A tryptophan sits in a loop of the target, methionine aminopeptidase from Candidatus Shikimatogenerans, with an asparagine next to it and an isoleucine close by. Together they form one patch of a site built mostly from loops, which a helical minibinder of 64 residues is modelled to cover. Every structure here is computed, and every statement about binding is inferred from those structures rather than measured.

Target sequence: MFNLNKKFFSVYKSAKIASKLLGIISNYIKPGINGLFLEKIANNYIKDNNVKSAFLGYNKYPFNICVSINNEIIHGIPNKKIFKEGDIVTIDCGIIYKKYYSDCAYTFPIGNISLKNKKLLKVTKKSLYKAIKICYNNNYISNIGNIIYKYIKNNKFNVVTNYCGHGIGKKLHKDPNILNYGIKNTGKRLKNNIIISIEPISTVGKPYNYISKNNWTVKTIDKSYSAHFEHNILLINNSYKKLTTYKYINRNVYI

Starting binder: MTEEERRAVEAAIELVRRAAAGEFTLDIRREAMRLLGEHGPPAHQELLQEASREGLMEQWRRLR

Modelled complex:
């Protein structure tokens, strides 16, 4: 057990670096900023820390981070579109430290946002933490998706279901799939000594979606706003440890 | 599962097979995800079951 914690040092370090990157980016979250500016911040940070982006080059993805605005669900391409008061923007960060991958995401408010969108963000984030609290050895993986789906639906929002959480380690995506829906107590169980990504994705309107002509940015068909939060979780000692953290996020944009 | 969902799953799994045979492109990825993105959990679950049955789960992960 003690030796397993030392074995996971690089995993902890990778997750800490990704969490700090998210925190640094949060200091620039305001009206008038754009995704390419945030990408430059991320690139400099990654170089300064002598690590690699988990996303750059993955299926030819051309940037270090994803920046998804409003109805853009995930995989948003950083560009020059200006953030406006009332927007919500998801930042997704991934780091490779000594071959170990980390992956985390947060949806930020841009200035004052509508009450509905504020609730969307809070509900989606809380669904993630409800799911994390049931991550223990031998629990059914489907219980993660079940609690996410029920909580979001009970709050009158919808769940994007064709994207999901995953195992992570020396690859960005590996077994098991961590769905954002599920029937309680069915299917595969969580095992000790694995790392998983849990990443609820919600929409104000219908969750149906498509990939835009740029081959990356996923958008809602009805143009409703979407929120996305993601943590990496280590299953260890028959319990869990949250590897990523939002504690570095600037309090002025913390939701 | 509706007949439209079945057709979407059949089309999507065929795109996964093409990717597995070396025909991977970002256009194939976009079309596969469009087919599933227009539907809900029954279609997604059926695709995962088919991909698992055919040993194509790694190729499916590449498309998402």
């Amino acid at each position: 057990m003690f030796n397993l914690n030392k074995k996971f040092f690089s995993v902890y370090k990778s997750a800490k670096i990704a969490s700090k990157l998210l925190g640094i980016i949060s200091n620039y979250i305001k009206p008038g900023i754009n995704g390419l500016f945030l990408e430059k911040i991320a690139n400099n940070y990654i170089k300064d820390n002598n690590v690699k982006s988990a996303f750059l080059g993955y299926n030819k993805y051309p940037f270090n981070i994803c920046v998804s605005i409003n109805n853009e669900i995930i995989h948003g391409i950083p560009n020059k579109k200006i953030f406006k008061e009332g927007d919500i923007v998801t930042i997704d960060c991934g780091i490779i430290y000594k071959k170990y991958y980390s992956d985390c995401a947060y949806t930020f408010p841009i200035g004052n946002i509508s009450l509905k969108n504020k609730k969307l963000l809070k509900v989606t984030k809380k669904s993630l933490y409800k799911a994390i609290k049931i991550c223990y050895n031998n629990n059914y993986i489907s219980n993660i998706g079940n609690i996410i789906y029920k909580y979001i639906k009970n709050n009158k929002f919808n769940v994007v279901t064709n994207y999901c959480g995953h195992g992570i380690g020396k690859k960005l995506h590996k077994d098991p799939n961590i769905l954002n829906y599920g029937i309680k107590n069915t299917g595969k169980r969580l095992k000790n000594n694995i790392i998983i990504s849990i990443e609820p994705i919600s929409t104000v309107g219908k969750p149906y979606n498509y990939i835009s002509k740029n081959n990356w940015t996923v958008k809602t068909i009805d143009k409703s706003y979407s929120a996305h939060f993601e943590h990496n979780i280590l299953l260890i000692n028959n319990s869990y440890k949250k590897l990523t953290t939002y504690k570095y996020i600037n309090r002025n944009v913390y939701i | 599962m509706t007949e439209e969902e079945r057709r979407a799953v059949e089309a999507a799994i065929e795109l996964v097979r093409r990717a597995a045979a070396g025909e991977f492109t970002l256009d194939i990825r976009r079309e596969a995800m469009r087919l599933l993105g227009e539907h809900g959990p029954p279609a997604h679950q059926e695709l995962l079951q088919e991909a698992s049955r055919e040993g194509l789960m790694e190729q499916w992960r590449r498309l998402r």

In the starting model, helix 2 of the binder lies against that patch, the target's Trp216, Asn215 and Ile211. Helix 3 meets the target's Thr161, Asn162, Leu179 and Tyr181, while helix 4 reaches its Asn59 and the charged stretch from Lys171 to Asp175. Each variant is made from the current lead, the best design so far, and compared with it.

## Leu36 to Tyr

The Leu36 to Tyr variant is predicted to bind about as well as the starting design. On binder helix 2, leucine only grazes the target's Asn162, whereas tyrosine packs against it. Meanwhile, binder Met33 loses its contact with Asn162, and binder His44 trades a hydrogen bond to the target's Tyr181 for closer engagement of Thr161. The gains and losses may simply cancel, and Leu36 stays.

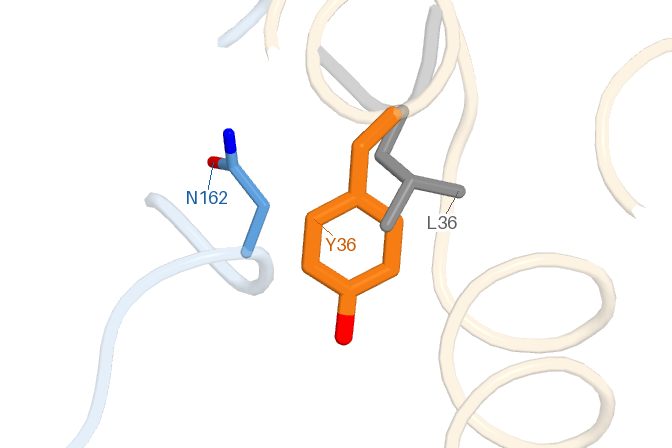
Leu36 to Tyr beside the target's Asn162, with the old side chain in gray, the new one in orange and target residues in blue. In every panel, a dashed line is a polar contact in that particular model; a bond that most other predictions lack is treated as absent in the text.

## Pro41 to Gly

The computed outcome of Pro41 to Gly is a large loss in binding. Proline, in binder helix 3, rests against the target's Thr161 and Tyr181. Glycine makes backbone hydrogen bonds to the same residues but has no side chain to pack there. Those bonds probably fail to repay the lost nonpolar contact, and glycine's flexibility may also loosen the helix. The lead is unchanged.

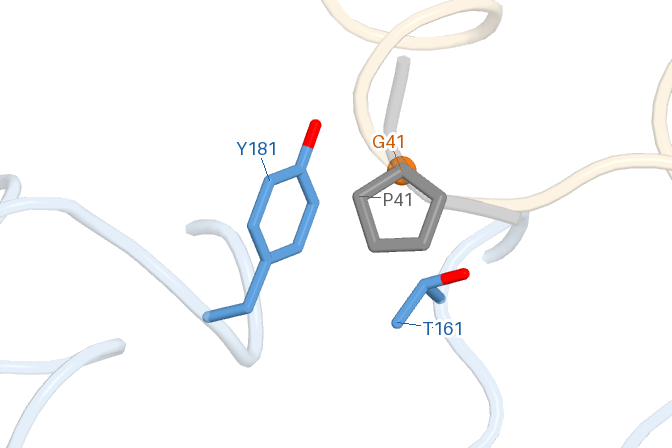
Pro41 to Gly, with the target's Thr161 and Tyr181.

## Arg29 to Met

Given Arg29 to Met, binding is expected to be greatly diminished. From binder helix 2, arginine lies against the target's Ile211 and Trp216 and hydrogen bonds to His75 and the backbone of Asn215. The methionine variant cannot be placed reliably on the target. Methionine resembles arginine's hydrocarbon stem but lacks its polar tip, which suggests that packing alone is insufficient here. Arg29 is retained.

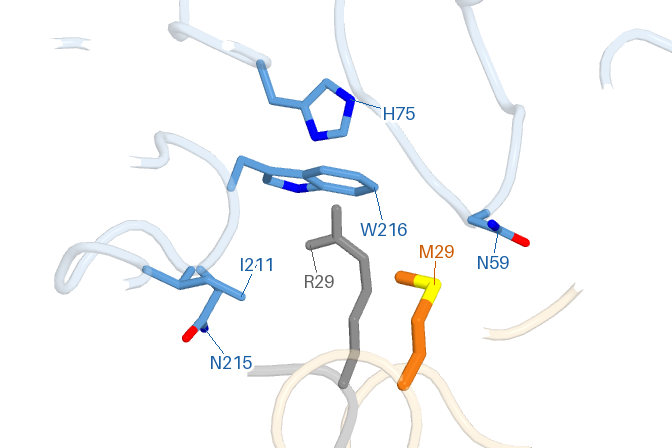
Arg29 to Met, with target residues including His75, Ile211, Asn215 and Trp216.

## Arg34 to Glu

Arg34 to Glu appears to impair predicted binding severely. This helix 2 arginine has only a glancing contact with the target's Asn209, yet with glutamate the model finds no convincing arrangement of the complex. The direct contacts do not explain so large an effect. Reversing the charge might disturb the binder's own helix or its wider electrostatic fit to the target. The substitution is dropped.

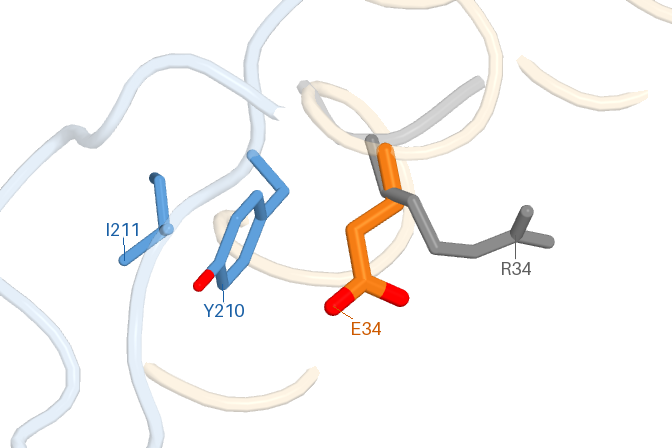
Arg34 to Glu, laid onto the current lead's pose near the target's Tyr210 and Ile211.

## Arg29 to Pro

Introduced into the current lead, Arg29 to Pro produces a large loss in modelled binding, and the binder's position becomes uncertain. Proline cannot supply arginine's hydrogen bonds to the target's His75 and Asn215, or its long reach across Ile211 and Trp216. It also lacks a backbone amide hydrogen, so distortion of helix 2 may add to the cost. The lead keeps its arginine.

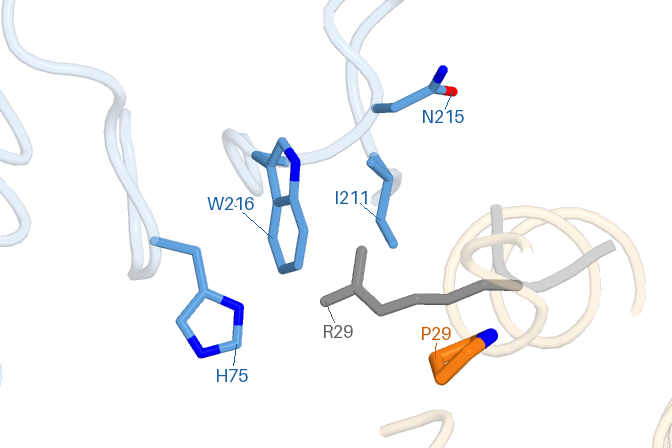
Arg29 to Pro, superimposed on the current lead's pose, with the target's His75, Ile211, Asn215 and Trp216.

## His44 to Tyr

The His44 to Tyr variant is predicted to bind less well. Histidine, on binder helix 3, touches the target's Asn162 and hydrogen bonds to Tyr181 and the backbone of Thr161. Tyrosine keeps only the packing against Asn162. The likely reading is that histidine's compact ring puts its nitrogens within reach of polar partners that the longer phenol misses. His44 stays.

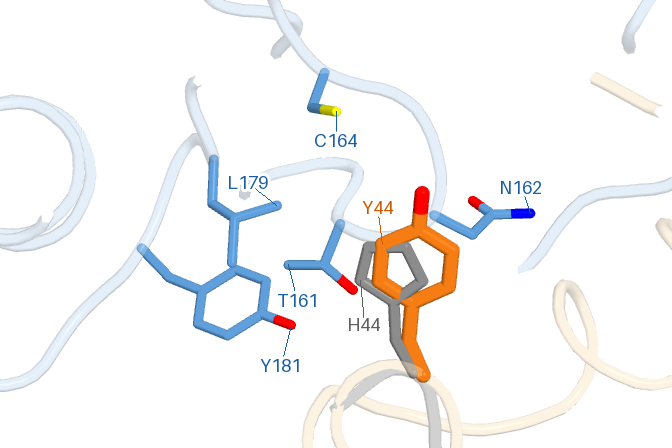
His44 to Tyr, with target residues including Thr161, Asn162 and Tyr181.

## Arg30 to Leu

For Arg30 to Leu, the predicted result is a steep drop in engagement of the target. This helix 2 arginine packs against the target's Ile211 and hydrogen bonds to Asn215. With leucine, no dependable bound structure emerges. A branched hydrocarbon could suit Ile211 but offers Asn215 no polar partner, which may be the difficulty. The variant is set aside.

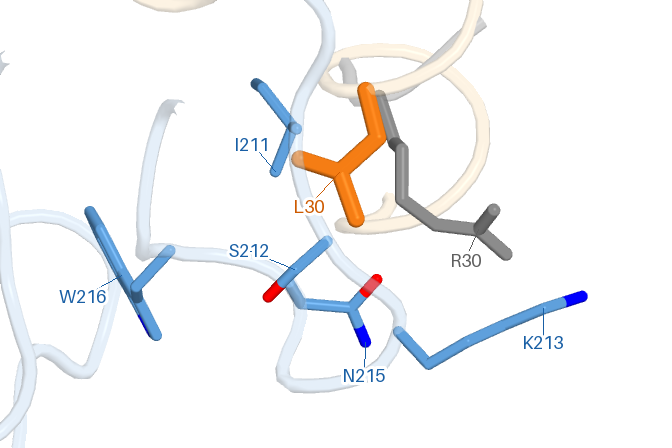
Arg30 to Leu, laid onto the current lead's pose, with target residues including Ile211 and Asn215.

## Arg30 to His

With Arg30 changed to His, the model expects weaker binding. Histidine preserves the contact with the target's Ile211 and the hydrogen bond to Asn215, and also packs against the latter, perhaps explaining why it costs less than leucine. Elsewhere, binder Arg29 loses its bond to the target's His75, binder Met33 leaves Asn162, and binder His44 shifts from Tyr181 toward Thr161. The shorter side chain may hold its partners at the expense of the wider fit. Arg30 remains.

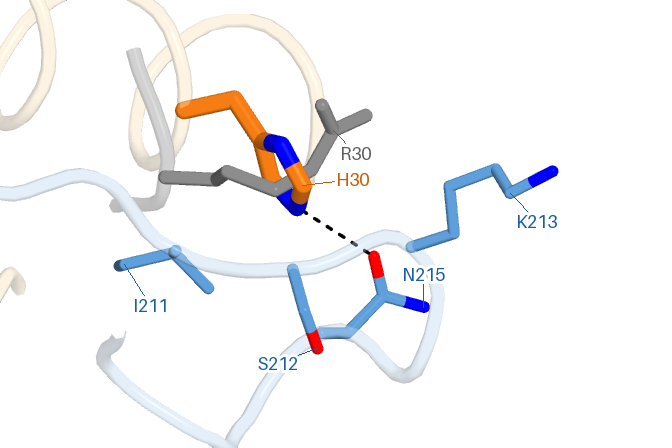
Arg30 to His, with the target's Ile211, Ser212, Lys213 and Asn215.

## Pro41 to Met

Pro41 to Met appears to improve binding in the model. Where proline touches the target's Thr161 and Tyr181, methionine packs against Tyr181 alone, and binder His44 takes up packing on Thr161. Farther away, binder Phe24 gains contact with the target's Asn59, and binder Leu26 with Trp216.

A flexible, sulfur-containing side chain generally sits well against an aromatic ring. Together with the glycine result, this suggests that position 41 benefits from nonpolar bulk and does not need proline's rigidity, although the gain could also come through the distant contacts. The Met41 variant becomes the current lead.

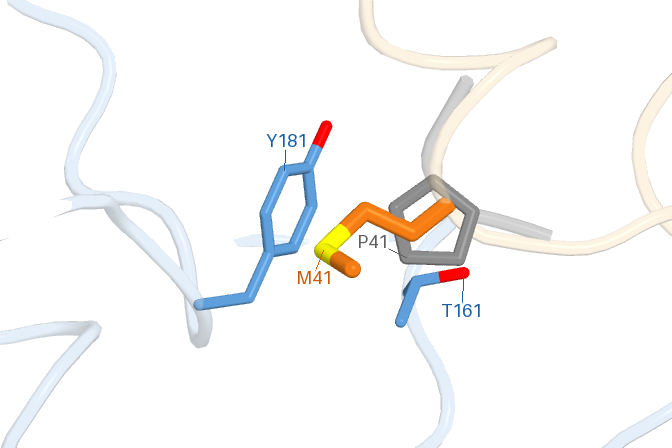
Pro41 to Met, with the target's Thr161 and Tyr181.

## Arg62 to Gln

Placed in the new lead, Arg62 to Gln produces essentially no change in predicted binding. Arginine, on binder helix 4, hydrogen bonds to the target's Asn59 through its side chain and its backbone. Glutamine keeps just the backbone bond, so the side-chain bond seems to contribute little. With no gain, the substitution is not carried forward.

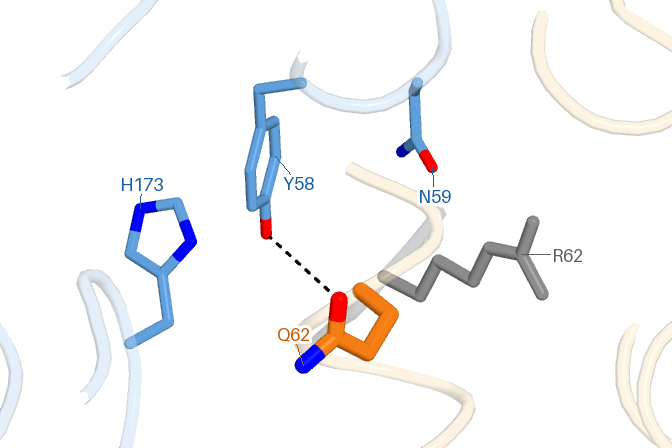
Arg62 to Gln, with the target's Tyr58, Asn59 and His173.

## Arg30 to Met

The Arg30 to Met variant is expected to bind far worse than the current lead. Methionine still covers the target's Ile211, but the hydrogen bond to Asn215 is gone. Binder Arg29 also loses its bond to the target's His75, binder Leu26 leaves Trp216, and binder His44 loses its bond to Tyr181.

New contacts from binder Met41, His44 and Arg64 to the target's Tyr149, Thr161 and Asn177, respectively, do not compensate. Read alongside leucine and histidine, this suggests that position 30 needs both reach and a polar end. Arg30 is kept.

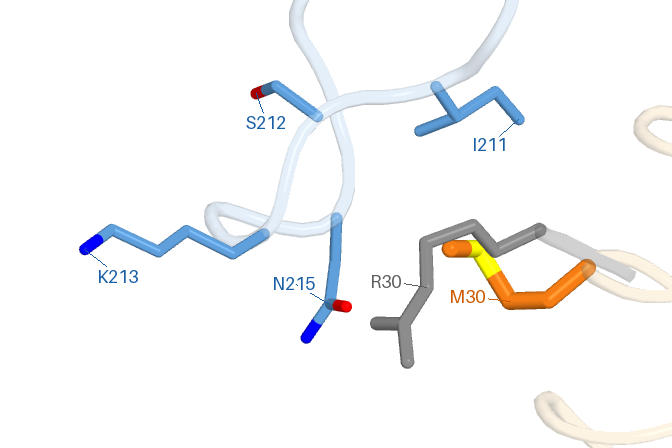
Arg30 to Met, with the target's Ile211, Ser212, Lys213 and Asn215.

## His39 to Gln

The modelled effect of His39 to Gln is an improvement in binding. The residue lies in the binder loop between helices 2 and 3, and it merely brushes the target's Tyr208 before and after the substitution. The contacts therefore offer no explanation, though glutamine may suit the loop's shape better. Gln39 joins Met41 in the current lead.

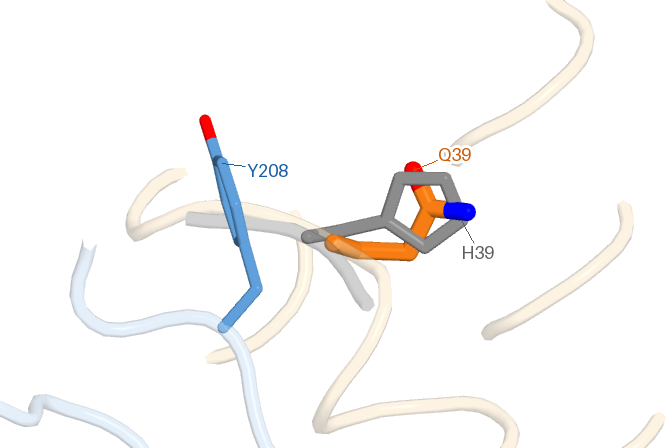
His39 to Gln beside the target's Tyr208.

## Leu26 to Phe

Given Leu26 to Phe, the prediction is for much weaker binding. On binder helix 2, phenylalanine packs against the target's Asn215 and Trp216, just as leucine does. Its neighbours are disturbed, however: binder Phe24 loses contact with the target's Asn59, and binder Arg29 loses its hydrogen bond to His75. The larger, rigid ring plausibly keeps this end of the helix from seating closely. Leu26 stays.

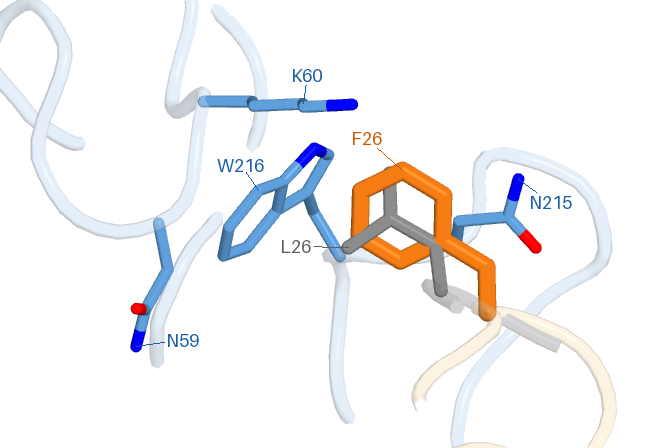
Leu26 to Phe, with the target's Asn59, Lys60, Asn215 and Trp216.

## Arg61 to Trp

Arg61 to Trp appears to weaken computed binding sharply. From binder helix 4, arginine runs along the target's His173, Lys174 and Asp175 and forms a salt bridge with Asp175. The tryptophan variant has no trustworthy placement. A neutral indole cannot pair with the aspartate's charge and may fit this loop poorly, but this variant cannot separate charge from shape. The lead is unchanged.

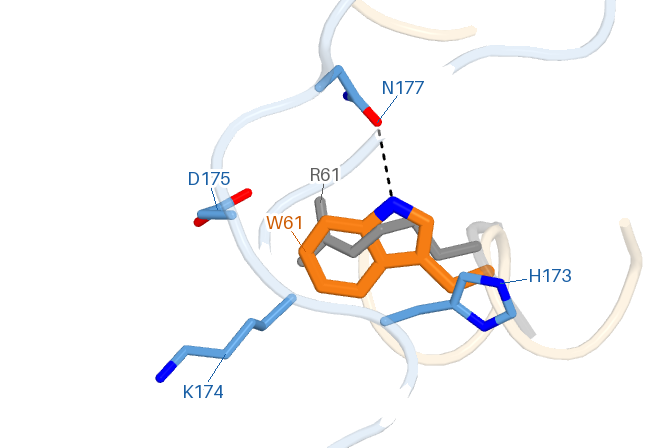
Arg61 to Trp, with the target's His173, Lys174, Asp175 and Asn177.

## Arg29 to Phe

In the current lead, Arg29 to Phe brings a large predicted loss in binding and leaves the complex poorly defined. An aromatic ring could in principle pack against the target's Ile211 and Trp216, but it cannot reproduce arginine's hydrogen bonds to His75 and the Asn215 backbone. Methionine and proline share that limitation, which points to the charged, hydrogen-bonding tip as the missing feature. Arg29 is retained.

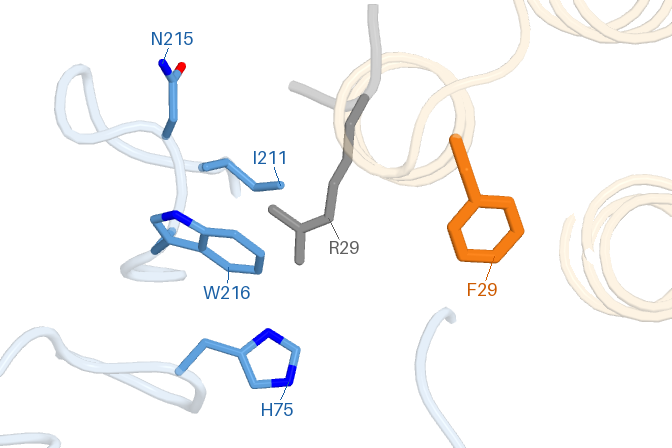
Arg29 to Phe, laid onto the current lead's pose, with the target's His75, Ile211, Asn215 and Trp216.

## Met57 to Glu

The Met57 to Glu variant is predicted to bind much more weakly. Methionine, on binder helix 4, only skims the target's Asp175 and Asn177, and with glutamate the model cannot settle where the binder sits. Such light contacts do not account for the loss. Repulsion from Asp175 is one possibility, and poorer packing within the binder is another. Met57 stays.

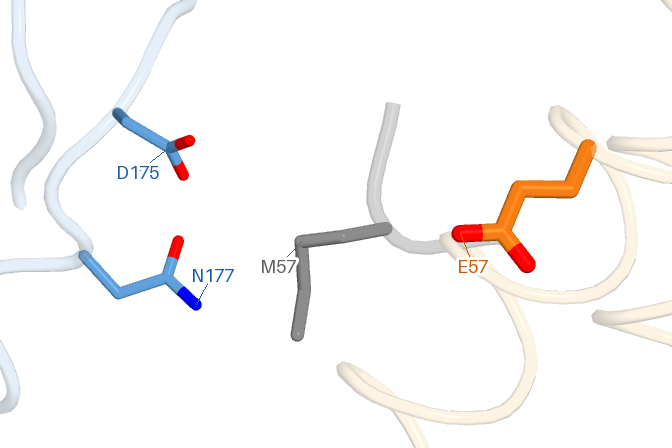
Met57 to Glu, superimposed on the current lead's pose near the target's Asp175 and Asn177.

## The final design and what the site favors

The best design overall carries Pro41 to Met and His39 to Gln. It is predicted to bind better than the starting design, and its interface is modelled with confidence.

Final binder: MTEEERRAVEAAIELVRRAAAGEFTLDIRREAMRLLGEQGMPAHQELLQEASREGLMEQWRRLR

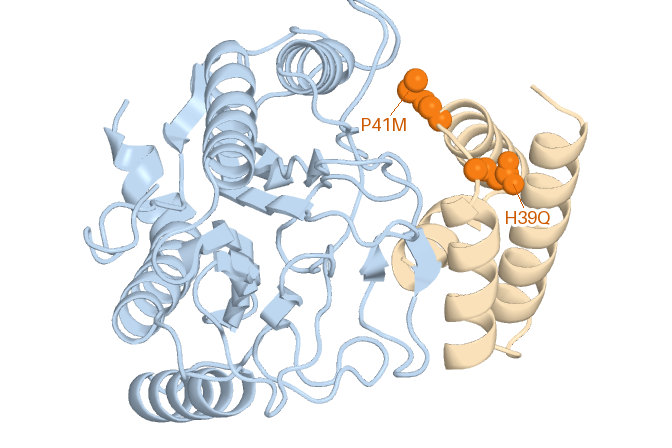
The whole final complex, with the target in pale blue, the binder in pale orange and the substituted side chains, Gln39 and Met41, as orange spheres.

On binder helix 2, the predictions favor long side chains that both pack and donate hydrogen bonds. Arg29 lies across the target's Ile211 and Trp216 while bonding to His75 and the Asn215 backbone, and Arg30 joins Ile211 to Asn215. Every replacement tried at either position fares worse. The bond to His75 also disappears in several weaker variants at neighbouring positions, so it may be a useful sign of a well-seated helix. At binder position 26, leucine is preferred to the bulkier phenylalanine.

On helix 3, the models favor nonpolar Met41 against the target's Tyr181 and compact, polar His44 beside Thr161 and Asn162, with Gln39 preferred in the preceding binder loop for unclear reasons. On helix 4, they favor Arg61 paired with the target's Asp175. Binder Met33, Gly37, Leu48 and Glu58 also make contact, the last through a salt bridge to the target's Lys171, but their importance is untested. Binder positions 36 and 62 tolerate tyrosine and glutamine, respectively.

The predictions argue against hydrophobic replacements for the arginines at binder positions 29, 30 and 61, glycine at 41 and tyrosine at 44. They also disfavor glutamate at 34 and 57, where light contact with the target does not mean that a position is free to change.